Target, a bacterial DUF507 domain-containing protein: MRLRKEMIARVSGKVVDRLVRRELVTDDADLEELRHRVARVIEADLSVEDRLNEEVKELLRDYQDEMDKSNVDYSRLFTMVKTKLARERNLVL

Starting nanobody (VHH): AVQLQASGGGFVQPGGSLRLSCAASGFPDDIKGMGWFRQAPGKEREFVSYIRLSDGSTYYEDSVKGRFTISRDNSKNTVYLQMNSLRAEDTATYYCAAVLIYGPKFRSELFVYWGQGTQVTVSS

Predicted starting complex, target first:
């Protein structure tokens, strides 16, 4: 289970609070509805990244033996492949 | 920043030869291999050839075996593709690319550095 929903709610609240402080929403705006809309946008962006993360994990699964032999830093390789694929697909992460 | 510069493309008649070059600069030390892919209009990019930098081992797609030879210079910063006995089906944009890990498959997804393409056209 992820703590992701709690983080999304917290970030969404901070975004709405900042919008109110900067007077970018009306005084009588439905702030709870706005908070939910912000949360849905964040959640949709994160699901794109989740799918990309799973794809990269699958790609690298075939290379586990070679990574063990070569002392390759998995985290670095993962990040470089993920970044390359995101760029090719015009994804914003 | 890593840069790969592909050159040497051109127009040639069937049966002719071309030599492609890929000059690399800005390399991190962890590049493990370099190779060539090609893409014809309307087709997916396909593997052509690969050289492992650690020991010079070479790999070729079946359709180019015996006609193409990949090699590198002593500095290990430049890779060449000698293309002999060219056929119309070899017409494509050729890309050089570099990879951080050897593997049993030559999947373009794992080649993290790519050069600009150079056009090879084989026509009567």
């Amino acid at each position: 289970m992820r703590l992701r929903k709690e983080m999304i709610a917290r970030v969404s609240g901070k975004v709405v609070d900042r919008l109110v402080r900067r007077e970018l929403v009306t005084d009588d705006a439905d702030l709870e509805e706005l908070r939910h809309r912000v949360a849905r946008v964040i959640e949709a962006d994160l699901s794109v990244e989740d799918r990309l993360n799973e794809e990269v994990k699958e790609l690298l699964r075939d290379y586990q033996d070679e990574m063990d032999k070569s002392n390759v830093d998995y985290s670095r390789l993962f990040t470089m492949v993920k970044t390359k694929l995101a760029r090719e697909r015009n994804l914003v992460l | 920043a890593v840069q790969l510069q592909a050159s040497g493309g051109g127009f040639v008649q069937p049966g002719g030869s071309l030599r492609l070059s890929c000059a690399a600069s800005g390399f991190p030390d962890d590049i493990k291999g370099m190779g060539w892919f090609r893409q014809a209009p309307g087709k997916e990019r396909e593997f052509v050839s690969y050289i492992r930098l650690s020991d010079g081992s070479t790999y070729y797609e079946d359709s180019v075996k015996g006609r193409f030879t990949i090699s590198r210079d002593n500095s290990k910063n430049t890779v060449y593709l000698q293309m002999n006995s060219l056929r119309a089906e070899d017409t494509a944009t050729y890309y050089c690319a570099a990879v951080l890990i050897y593997g049993p498959k030559f999947r373009s997804e794992l080649f993290v550095y790519w050069g600009q393409g150079t056009q090879v056209t084989v026509s009567s």

The site was a mostly helical surface of the target, where Leu59, Tyr63, Met67, Leu77, Met80, Val81 and Leu85 offered hydrophobic contacts alongside the charged Glu66, Arg76 and Lys84. The nanobody covered it mainly with CDR3, while its Asp30, in CDR1, formed a salt bridge with target Arg76. Residues are numbered sequentially along each chain, not by an antibody scheme. All structures and binding effects described here were computed, not measured. Each variant was made from and compared with the parent sequence, meaning the best design up to that point.

Leu110→Asp, in CDR3, came out far behind in the prediction. The leucine had rested against target Tyr63 and Val81, and with aspartate the nanobody could not be placed reliably on the target. Burying a carboxylate among hydrophobic side chains strips away its water with little in return, which probably explains the loss.

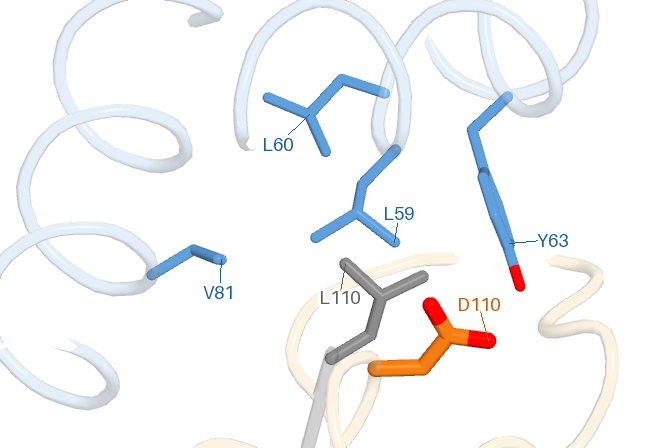
Leu110→Asp laid onto the parent's pose, with the old side chain in gray, the new one in orange, and target Leu59, Leu60, Tyr63 and Val81 in blue. Dashes in these pictures mark polar contacts in a single prediction; the text follows the consensus of the predictions, so the two can differ.

The CDR3 mutation Val112→Asp was predicted to impair binding. Valine had made nonpolar contacts with target Met80 and Val81, whereas the variant gave no dependable model of the complex. Aspartate is close to valine in size, so its charge was the likelier problem.

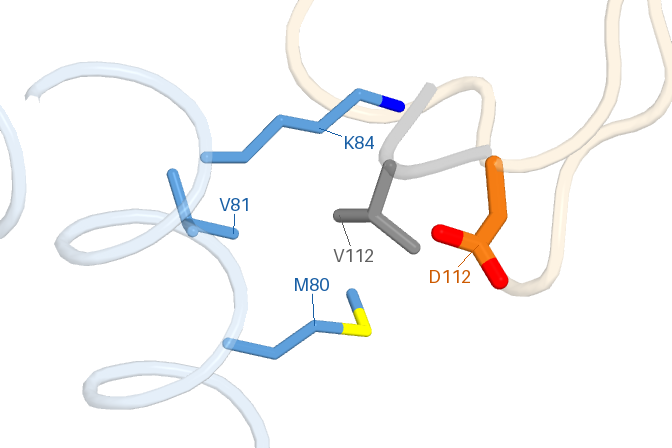
Val112→Asp beside target Met80, Val81 and Lys84.

With Ile101→Leu, the design ranked worse. This CDR3 isoleucine had nestled among target Tyr63, Glu66, Met67 and Leu77, and the leucine variant's binding geometry was uncertain. The two side chains are isomers that branch at different carbons, so the result suggests that shape mattered here as well as hydrophobicity.

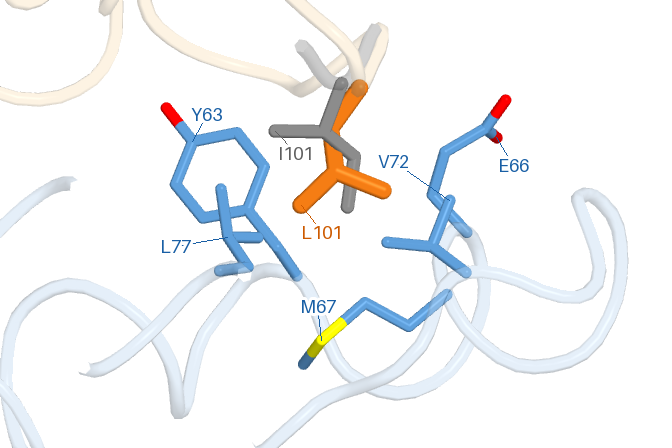
Ile101→Leu among target Tyr63, Glu66, Met67, Val72 and Leu77.

A variant pairing Leu100→Ile with Leu110→Phe came out behind in the prediction. In the parent's CDR3, Leu100 lay against target Leu77 and Met80, and Leu110 against target Tyr63 and Val81. Both replacements were hydrophobic, yet no convincing pose emerged. The shifted branch or the larger ring may have spoiled the fit, but this variant could not separate them.

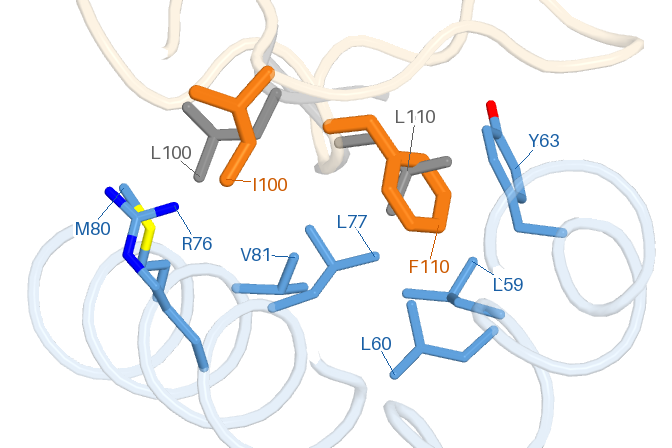
Leu100→Ile and Leu110→Phe with target Leu59, Tyr63, Leu77, Met80 and Val81.

Together, Asp30→Glu and Val112→Glu ranked worse, and the new contacts could not be assigned. The first mutation kept the charge that had paired with target Arg76 but lengthened its reach. The second again put an acid where valine had met target Met80 and Val81. Given the aspartate result at 112, it was the stronger suspect.

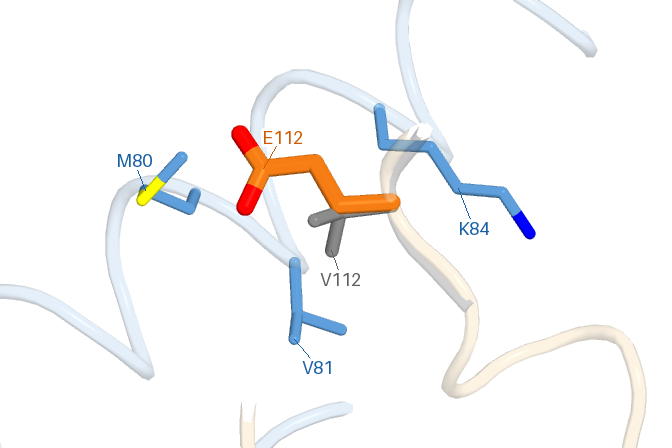
Val112→Glu laid onto the parent's pose, near target Mets80, Val81 and Lys84.

Tyr113→His, at the end of CDR3, left predicted binding about the same. Tyrosine had leaned on target Met80, which the smaller histidine only grazed. That contact apparently contributed little, and the parent sequence was kept.

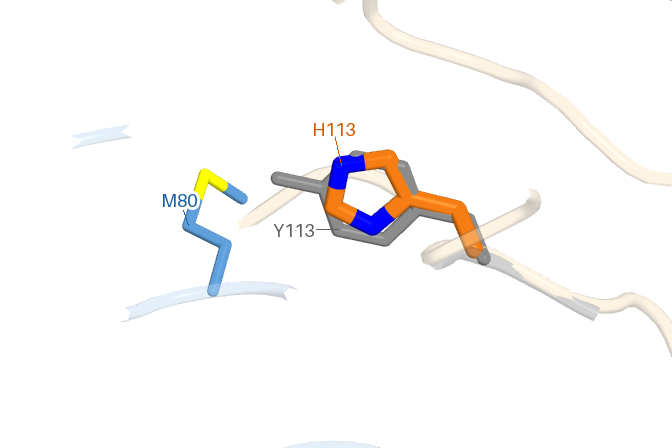
Tyr113→His next to target Met80.

Combining Tyr102→Arg and Glu109→Tyr in CDR3 was predicted to impair binding severely. Tyr102 had lain against target Glu66, while Glu109 had contacted target Leu59 and Leu85 and shared a backbone hydrogen bond with target Lys84. The variant had no trustworthy pose. A bulky ring at 109 might have displaced the backbone, although the arginine could also have contributed.

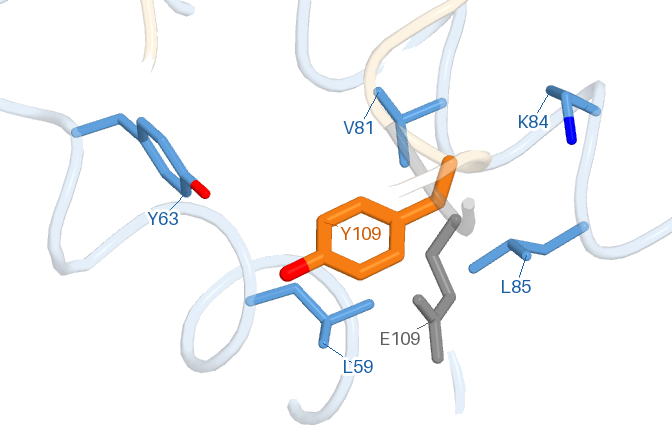
Glu109→Tyr with target Leu59, Tyr63, Val81, Lys84 and Leu85.

The variant carrying Tyr102→Thr and Leu110→Asn ranked far worse. It replaced the side chains that had met target Glu66, Tyr63 and Val81, and its position on the target was unresolved. Asparagine is neutral but polar, so the result fitted a need for a nonpolar residue at 110, without isolating it.

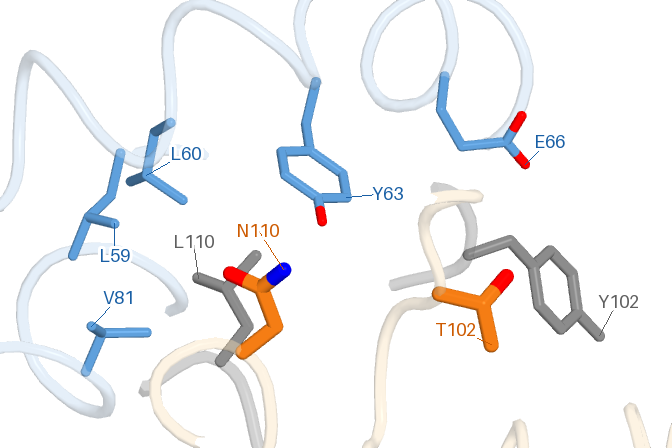
Tyr102→Thr and Leu110→Asn laid onto the parent's pose, with target Leu59, Leu60, Tyr63, Glu66 and Val81.

Tyr102→Asn came out ahead in the prediction. Where tyrosine had pressed against target Glu66, asparagine only brushed it and target Tyr63. Elsewhere, the nanobody's framework residue Trp114 gained a contact with target Lys84. The local contacts did not explain the gain, though the loop may have settled differently without the large ring. This variant became the parent sequence.

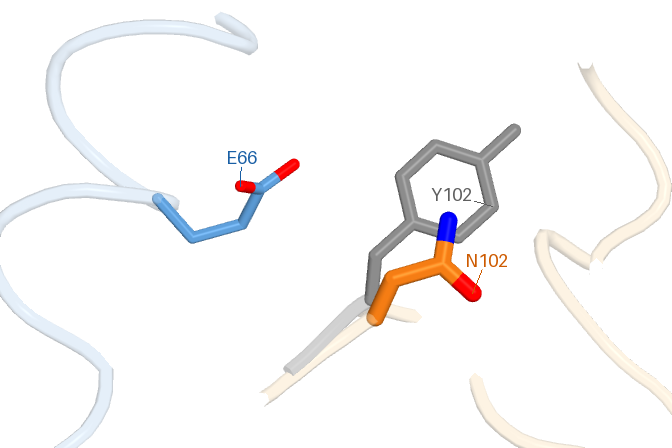
Tyr102→Asn beside target Glu66.

Leu100→Pro ranked level with the new parent and was not carried forward. Proline touched target Leu77 and Met80, just as leucine had. Its ring seems to have supplied enough nonpolar surface, at a point where the loop could accept a restricted backbone.

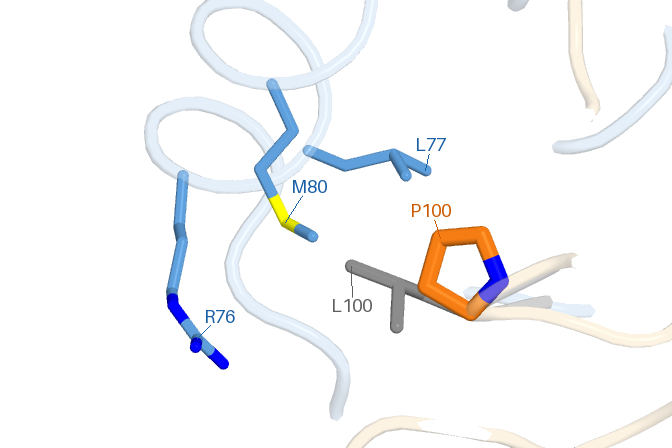
Leu100→Pro with target Arg76, Leu77 and Met80.

Making Asn102→Arg and Pro104→Val together in CDR3 had no clear effect on predicted binding. Arginine skimmed target Tyr63, Glu66 and Ser70, and valine kept proline's contact with target Tyr63. On the nanobody, the salt bridge to target Arg76 passed from Asp30 to Asp29, and the backbone hydrogen bond to target Tyr63 passed from Lys105 to Gly103. Its Lys32 reached target Ser70, while its Arg107 left target Leu59. These gains and losses may have cancelled out, and the parent sequence stayed.

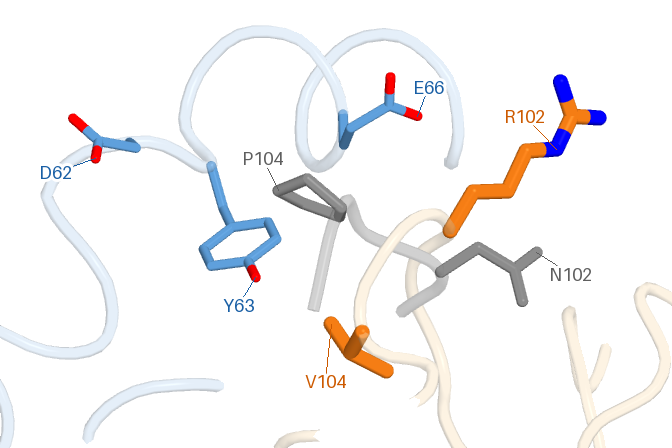
Asn102→Arg and Pro104→Val near target Asp62, Tyr63 and Glu66.

The CDR3 mutation Gly103→Pro ranked worse. Proline made fuller contact with target Tyr63 than glycine had, and the nanobody's Asn102 settled against target Glu66, so the contacts did not account for the loss. Glycine can adopt backbone angles that proline cannot, and loop strain may have outweighed the added packing.

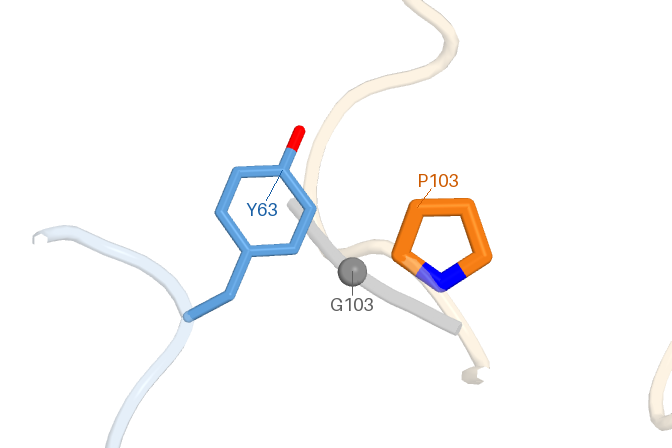
Gly103→Pro beside target Tyr63.

In CDR1, Lys32→Asn was predicted to impair binding. Lysine had no consistent contact with the target, and asparagine made only a glancing one with target Val72, in a loop. These contacts offered no explanation, though an indirect effect on the nanobody's loops was possible.

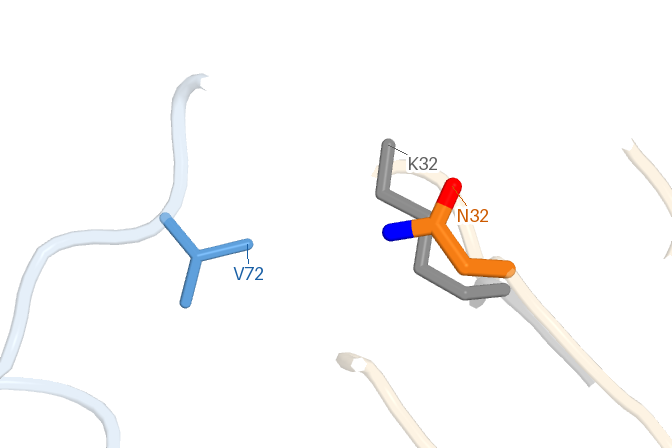
Lys32→Asn near target Val72.

With Asn102→His and Leu110→Val, the design ranked better. Histidine lay against target Glu66, which asparagine had hardly reached. Valine kept the contact with target Tyr63 and exchanged target Val81 for Leu59. The nanobody's Arg52, in CDR2, also gained a salt bridge with target Glu66, and its Pro104 and Lys105 came against target Asp62. A shorter hydrophobic side chain may have let the loop sit closer to these acidic residues, but neither mutation could be credited alone. Both entered the parent sequence.

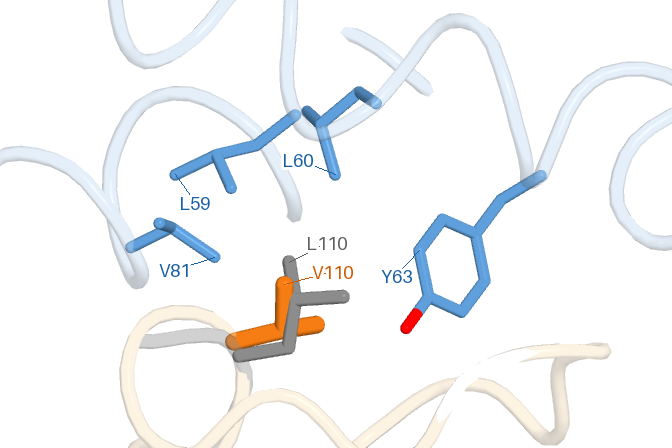
Leu110→Val among target Leu59, Leu60, Tyr63 and Val81.

Val110→Phe fell far behind in the prediction. Valine had fitted against target Leu59 and Tyr63, while phenylalanine yielded no reliable complex. Tested alone this time, the ring was probably too large for the space, despite being hydrophobic.

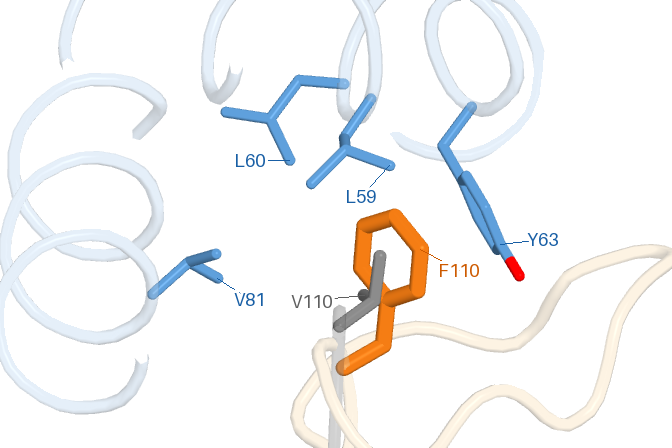
Val110→Phe with target Leu59, Leu60, Tyr63 and Val81.

The pair Val112→Leu and Tyr113→Ile ranked much worse. Leucine retained valine's contacts with target Met80 and Val81 and added target Lys84, but isoleucine lost tyrosine's hold on Met80. Farther away, the nanobody's Asp30, Leu100 and His102 lost their respective interactions with target Arg76, Leu77 and Glu66. Extra bulk at 112 or the loss of a flat ring at 113 may have shifted the whole interface.

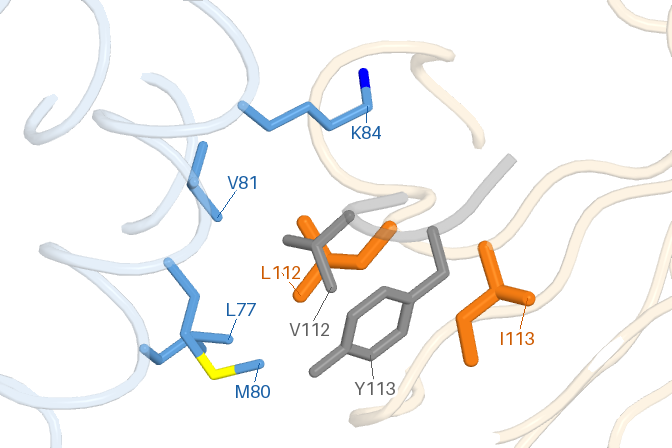
Val112→Leu and Tyr113→Ile near target Leu77, Met80, Val81 and Lys84.

Ile101→Leu with Arg107→Leu, both in CDR3, was predicted to impair binding greatly. In the parent, Ile101 touched target Tyr63, Glu66, Met67, Val72 and Leu77, while Arg107 lay along target Leu59 and formed a salt bridge with target Asp62. The variant could not be positioned with confidence. Leucine at 101 had already been unfavorable alone, and removing the charge at 107 plausibly added to the cost.

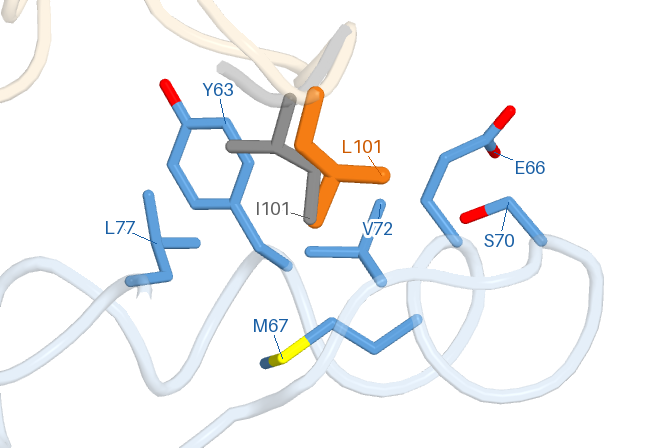
Ile101→Leu with target Tyr63, Glu66, Met67, Ser70, Val72 and Leu77.

The best design overall: AVQLQASGGGFVQPGGSLRLSCAASGFPDDIKGMGWFRQAPGKEREFVSYIRLSDGSTYYEDSVKGRFTISRDNSKNTVYLQMNSLRAEDTATYYCAAVLIHGPKFRSEVFVYWGQGTQVTVSS

It differed from the start by Tyr102→His and Leu110→Val and ranked far better, with moderate confidence in its predicted interface.

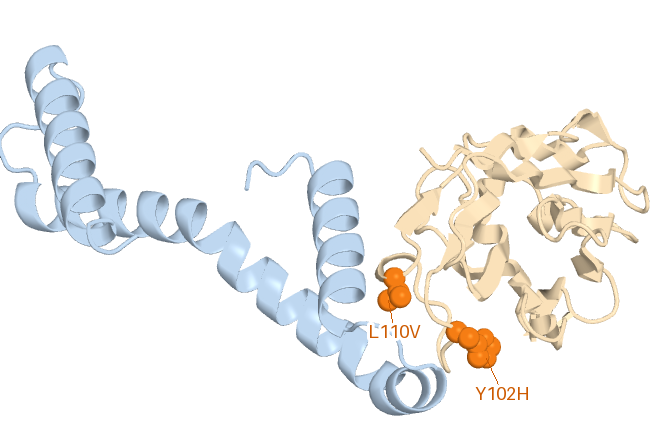
The final complex, with the target in pale blue, the nanobody in pale orange, and its changed side chains, His102 and Val110, as orange spheres.

Against this target, the predictions favored a CDR3 that laid closely fitting aliphatic side chains on the helices: isoleucine at 101 against target Tyr63, Met67 and Leu77, valine at 110 against target Leu59 and Tyr63, and valine at 112 against target Met80 and Val81. Around them, the best model had backbone hydrogen bonds from binder residues 108, 109 and 111 to target Lys84, and from 105 to target Tyr63. It also matched charges, pairing the binder's Asp30 with target Arg76, its Arg52 with target Glu66, and its Lys105 and Arg107 with target Asp62.

Other binder positions allowed more freedom. Proline at 100 and histidine at 113 were tolerated, and at 102 asparagine was preferred to tyrosine, with histidine ranking best when accompanied by Val110. The predictions disfavored polar or bulky aromatic residues at 110, acids at 112, leucine at 101, proline at 103 and asparagine at 32. Changes at 107 and 109, and leucine at 112, also fared poorly, though each was seen only alongside another mutation.